Target, the gliding motility protein GldC from a Flavobacteriales bacterium: MKKQIRINVTLDENHLPEKLDWEADDSDGPKEASAALISFWDKKEEQAMRIDLWDKDFTTDEMKTFFVQTLLTMNDTLERATGDKETCEGIRKFGVELGKRFGVIKD

Starting design, an 89-residue minibinder: MIFYFGGFRIKIEIKDGKLEITIDFNGNELIINFSLSKGSDDKIDDDDIEFRFKIRESPDDPDYIDYELILVFKDNGNTIPISFRSRKN

Co-folded model of the target and the binder:
């Protein structure tokens, strides 16, 4: 049985995204998002596929926050998957420093 | 229109005035629909969309190639890239 993730992008008259919402099978219905970073891994081809979407009102500062949070939470996933605590501590420290440089994490 | 990149099958079609991208991989689907705001008389059609392909050596790792399938809205040049990074053969 196929499972689906559905993303609906509402465009304004200039074909710029003004609204995103998403729904997955087994979810509680549609939820709004201002941005989505999507990655798939093809094991056989060792190939990453990426699609990134955000609405026209998503600011540079919001993207900085979103990117830092995504990096840090992906690092948590990496640590759970590999058990490589030393490497993931290094990534965490870089992510926090990046957040400070962006002004999205307090010094 | 249907594109194949590794195990990804990417179908792009215009249906009922909406642009739909279906990405099928391992029996699961990611579906992205683009539609105009409620109250618009306009619909998305084939003349609004252009496809571009770009291939380049990855700037971060010479063992990899980056390529993109890019949807372009012709009226303003807005783009939606689907990006791939693959190891060189």

The site has two main parts. Binder strand 4 pairs with the target strand running from K3 to L11, and binder strand 7 pairs with the target around A48 to R50. Binder side chains meet a nonpolar patch that includes target I5, I7, V9, L11, F40, M49 and I51, while loops approach target N14 and H15. All structures and binding effects here are computed, and none is measured.

Every change is made in the binder and compared with the baseline, the best design up to that point.

## Trial 1

What does F5Q/D48E do to the starting design?

Prediction: It comes out far behind. In the baseline, binder F5 on strand 1 grazes target Q47, and loop residue D48 rests against target H15. The variant cannot be placed on the target with confidence, so there are no new contacts to compare. The old ones seem too modest to explain the drop, and neither change can be singled out.

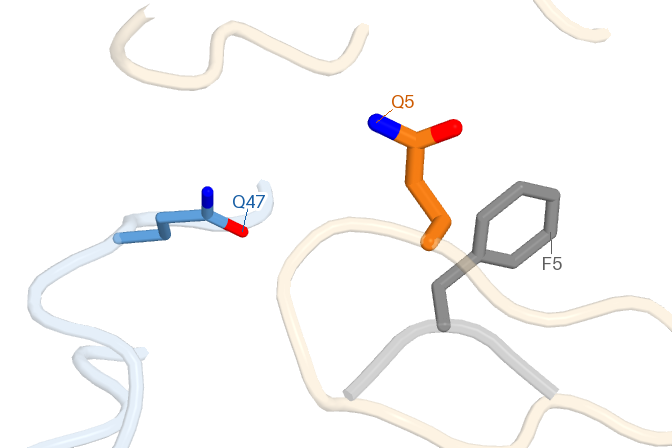
Binder F5Q near target Q47, with the old side chain gray, the new one orange and target residues blue. In every panel, a dashed line is a polar contact in that particular model; the text follows the consensus of the predictions, so the two can differ.

## Trial 2

How does D75L/S83W/R85W fare?

Prediction: It is inferior by the score. Binder loop residue D75 hydrogen-bonds to target H15, which leucine's side chain cannot do. On strand 7, S83 and R85 make backbone hydrogen bonds with target R50 and A48, and both bonds disappear with the tryptophans. W83 does reach target M49, but the added bulk seems a poor trade for strand pairing and a polar contact.

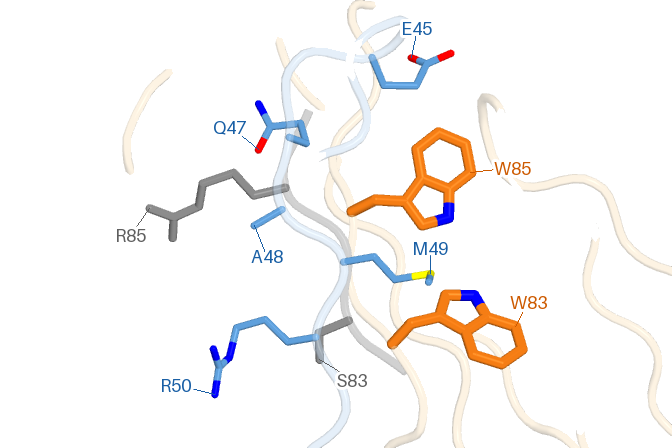
Binder S83W and R85W beside target E45, Q47, A48, M49 and R50.

## Trial 3

What follows from F34I/R87M?

Prediction: The pair is expected to hurt badly. On binder strand 4, I34 still touches target V9 and L11, though it is smaller than phenylalanine and has no flat ring. At the end of strand 7, M87 makes a backbone hydrogen bond with target E46 but lacks arginine's salt bridge to it. Poorer filling, the lost charge pair or both may be responsible.

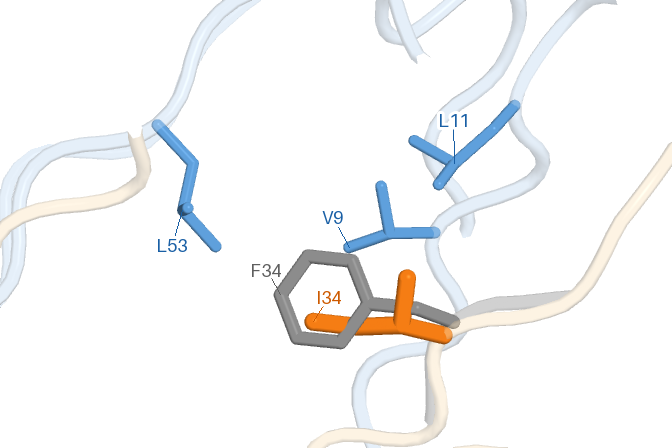
Binder F34I with target V9, L11 and L53.

## Trial 4

How does I82L/S86A, both on strand 7, compare with the baseline?

Prediction: It comes out behind. Binder I82 spans target M49 and I51, whereas L82 keeps only I51. A86 stays against target Q47 but has no hydroxyl to hydrogen-bond with it. Isoleucine branches close to the backbone and generally suits strands better than leucine, so shape may matter here even at equal size.

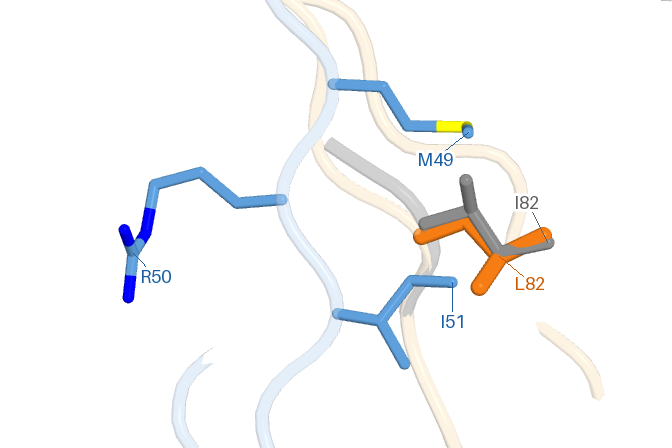
Binder I82L with target M49, R50 and I51.

## Trial 5

What is the effect of E29Q/N89H?

Prediction: The variant is superior by the score. On binder strand 4, Q29 gives up glutamate's salt bridge with target K2 but still lies against that lysine. It keeps the backbone bonds to target K3 and I5 and the hydrogen bond to Q4, and now packs against Q4 too. At the binder's C-terminus, H89 brushes target E45, where asparagine has no lasting contact.

The salt bridge appears dispensable, perhaps because exposed charges are already well solvated by water. Either change could supply the gain, and both join the baseline.

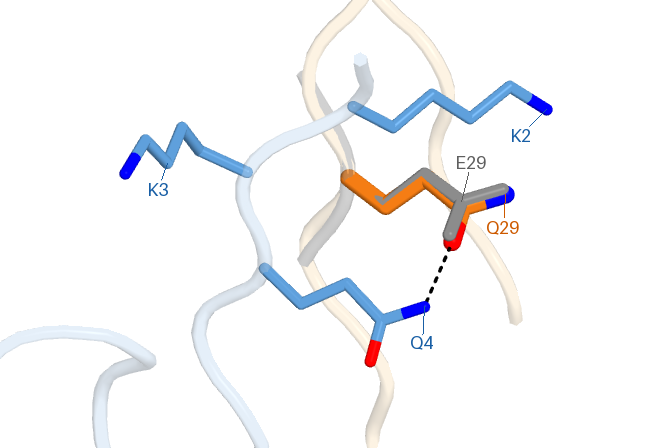
Binder E29Q with target K2, K3 and Q4.

## Trial 6

Where does F25Q/R85Y leave the design?

Prediction: It is far inferior by the score. In this baseline, F25 on binder strand 3 lies against target F40, while Q25 only skims target D42. Y85 preserves the backbone bond to target A48. Replacing an aromatic ring with a polar amide beside the nonpolar patch is a plausible cause, although tyrosine may contribute.

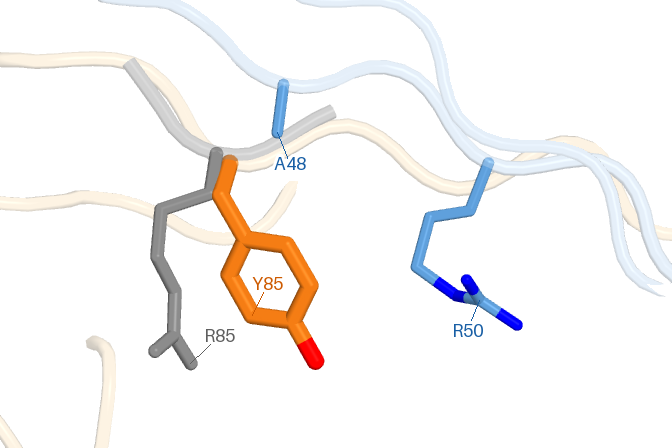
Binder R85Y with target A48 and R50.

## Trial 7

What happens with S37K/Y67K/F73W?

Prediction: This set comes out ahead. Binder loop residue S37 hydrogen-bonds to target E18 and the backbone of L11. K37 retains the main-chain pairing with L11, lies along target D12 and forms salt bridges with target E13 and E18. A long, positive side chain suits this acidic cluster.

On binder strand 6, W73 covers target L11 and H15 as phenylalanine does, and position 67 has no stable target contact with either residue. K37 offers the clearest explanation, though it is not tested alone. All three changes are carried forward.

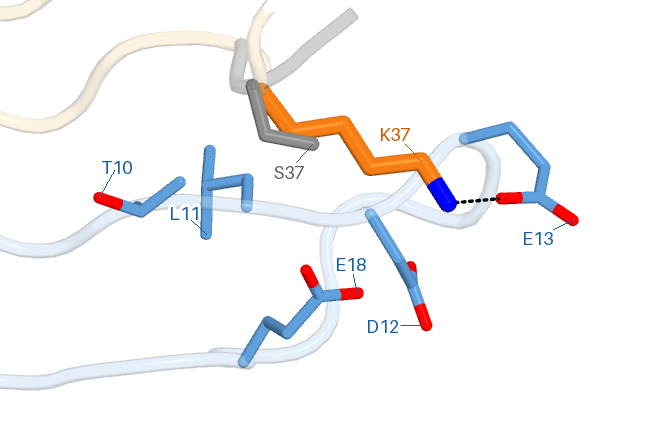
Binder S37K with target T10, L11, D12, E13 and E18.

## Trial 8

What does I23W/R87Y bring?

Prediction: It is expected to hurt. On binder strand 3, W23 touches target M49 just as isoleucine does, so the larger side chain finds no new partner. Y87 keeps the backbone bond with target E46 but loses arginine's packing and salt bridge there. As in trial 3, a neutral residue at 87 accompanies a setback, which suggests that the positive charge is useful.

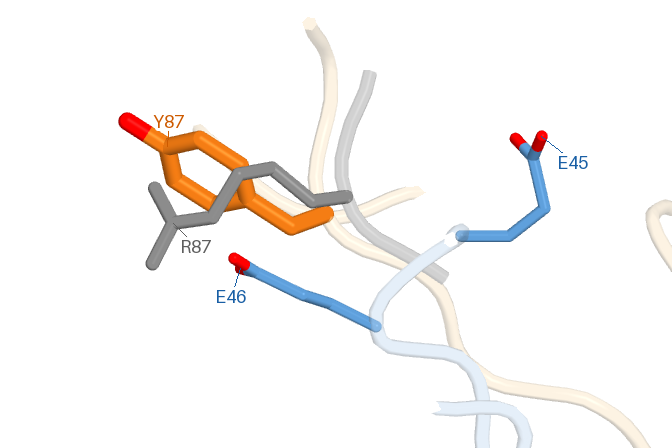
Binder R87Y with target E45 and E46.

## Trial 9

How does L30A/S35T/R85Y perform?

Prediction: It falls behind the baseline. From binder strand 4, L30 reaches target I5, I7, I38 and F40, while the short A30 reaches only F40. T35 keeps the backbone bonds to target V9 and L11, and Y85 keeps the one to A48. An underfilled hydrophobic pocket at position 30 is the most visible defect, though the other changes may share the cost.

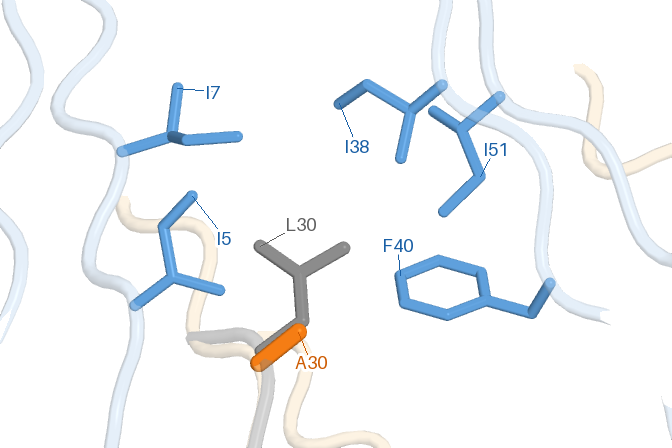
Binder L30A with target I5, I7, I38, F40 and I51.

## Trial 10

What comes of L30F/W73L?

Prediction: The variant is inferior by a wide margin in the score. Binder F30 meets the same target residues as leucine, but a rigid ring may fit among them less well. L73 loses tryptophan's contact with target H15 and hardly reaches L11. That edge of the site may need a broad aromatic surface, but the two effects cannot be separated.

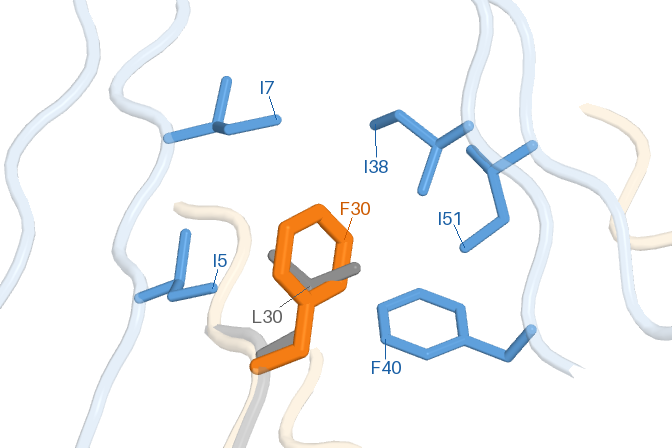
Binder L30F with target I5, I7, I38, F40 and I51.

## Trial 11

What is the result of F34M/F84M/R85K?

Prediction: It comes out well behind, a large loss that the contacts at these positions do not explain. Binder M34 still meets target V9 and L11, M84 still meets target Q47 and M49, and K85 retains the backbone bond to target A48. One possibility is that flexible methionines fill the space less snugly than flat rings, or support the binder's own sheet less well.

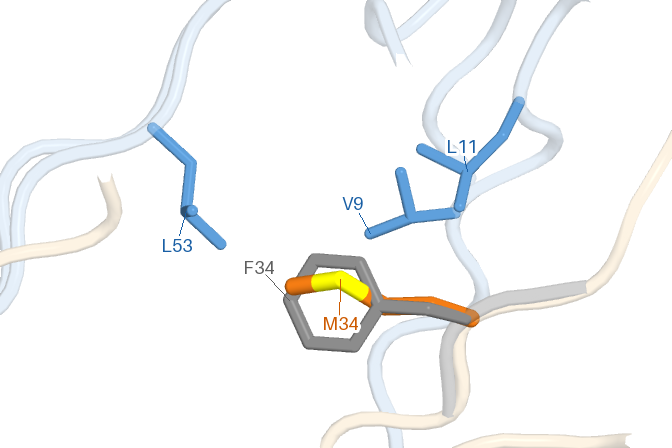
Binder F34M with target V9, L11 and L53.

## Trial 12

How does the design respond to F8R/I31Q?

Prediction: It is about level by the score, and the baseline stays. F8 on binder strand 2 touches target F40, D42, Q47 and M49, while R8 makes no lasting contact. On strand 4, Q31 loses isoleucine's packing against target Q4 and R6 but keeps the backbone bonds to I5 and I7.

Neighbors may compensate: binder R9 gains a salt bridge with target D42, and binder I10 and I23 pick up target M49 and F40, respectively. A residue with many contacts is not necessarily essential.

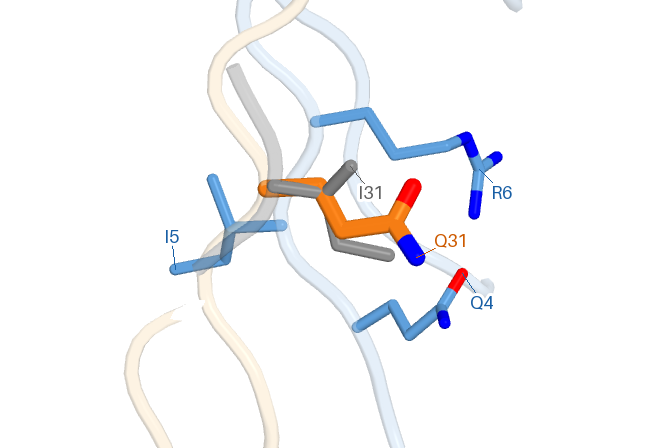
Binder I31Q with target Q4, I5 and R6.

## Trial 13

What does L30M/I44W do?

Prediction: It is expected to hurt greatly. Binder M30 keeps all of leucine's target partners, and loop residue W44 settles against target L11 and H15, where isoleucine only grazes L11. These contacts do not account for the result. Elsewhere, binder F8, I31 and I32 lose touch with target Q47, Q4 and L53, respectively, so the interface may have shifted. W44 might also crowd binder W73, which uses the same surface.

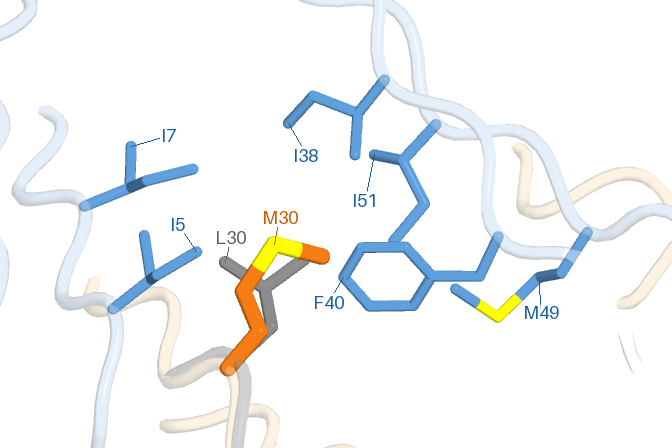
Binder L30M with target I5, I7, I38, F40, M49 and I51.

## Trial 14

How does S40V/P81R compare?

Prediction: The pair is expected to help. Binder loop residue S40 has no steady partner, whereas V40 packs against target E13, plausibly along the nonpolar stem of its side chain. On strand 7, R81 is as marginal to target R50 and I51 as proline is. Replacing proline does restore a backbone NH and could make the strand more regular, so the benefit may partly lie within the binder. Both changes enter the baseline.

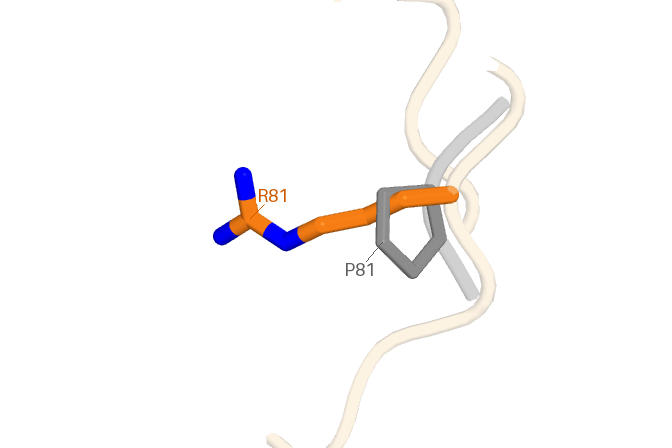
Binder P81R, with no target residue close enough to be drawn.

## Trial 15

What is the outcome of L36D/K37L?

Prediction: It is inferior by the score. Binder L37 keeps the backbone bond to target L11 and packs against T10 and E18, but the salt bridges to target E13 and E18 are gone. D36, like the leucine it replaces on strand 4, makes only glancing contacts, and it brings a negative charge near an acidic region. Binder V40 also loses target E13. Together with trial 7, this suggests a preference for positive charge here.

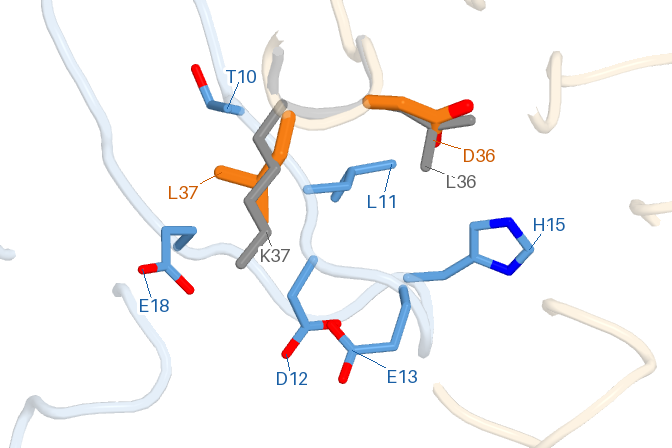
Binder K37L and L36D with target T10, L11, D12, E13, H15 and E18.

## Trial 16

What effect does F8V/F34Y have?

Prediction: The variant roughly ties with the baseline and is not adopted. Binder V8 only brushes target D42, Q47 and M49 and loses F40, which binder F25 now contacts. Position 8 again appears tolerant. Y34 keeps the packing against target V9 and L11. Set beside the isoleucine and methionine variants, this suggests that an aromatic ring is what position 34 needs.

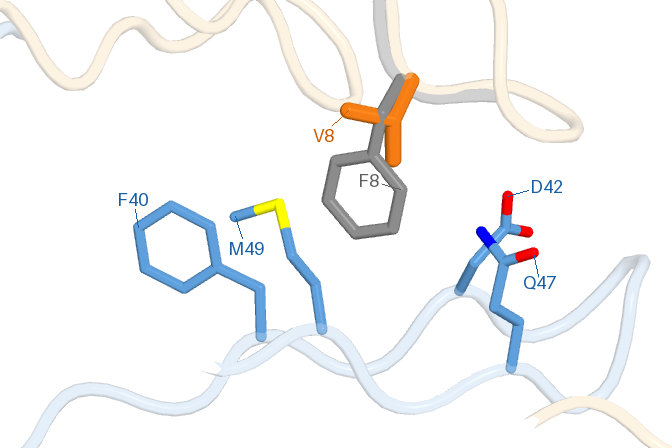
Binder F8V with target F40, D42, Q47 and M49.

## The final design

The best design overall comes from trial 14 and carries E29Q/S37K/S40V/Y67K/F73W/P81R/N89H. It comes out far ahead of the start in the prediction, and its interface is modelled with confidence.

Final sequence: MIFYFGGFRIKIEIKDGKLEITIDFNGNQLIINFSLKKGVDDKIDDDDIEFRFKIRESPDDPDYIDKELILVWKDNGNTIRISFRSRKH

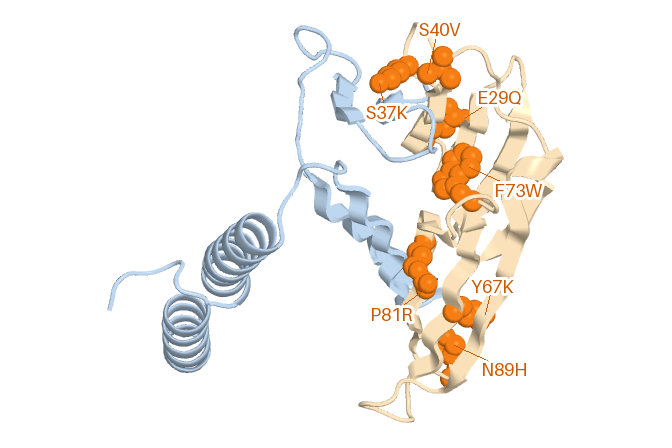
The final complex, with the target pale blue, the binder pale orange and the side chains that differ from the start as orange spheres.

## What the target wants

Every trial combines changes, so preferences at single positions are inferences. The predictions favor two intact strand pairings: binder 29, 31, 33, 35 and 37 along target K3 to L11, and binder 83, 85 and 87 along target R50, A48 and E46.

On the nonpolar patch, they favor side chains of matching shape: leucine at binder 30 against target I5, I7 and F40, phenylalanine or tyrosine at 34 against target V9 and L11, and isoleucine at 82 against target M49 and I51. Aromatic residues at binder 25, 73 and 84 also appear worth keeping, while positions 8 and 31 seem more forgiving.

Around the rim, they favor lysine at binder 37 for target E13 and E18, arginine at 87 for target E46, and a hydrogen-bonding residue at 75 for target H15. Glutamine at 29 and valine at 40 each belong to an improved variant.

The predictions argue against removing the positive charges at binder 37 and 87, replacing L30, giving up the ring at 34, or adding bulk that disrupts the pairing of strand 7.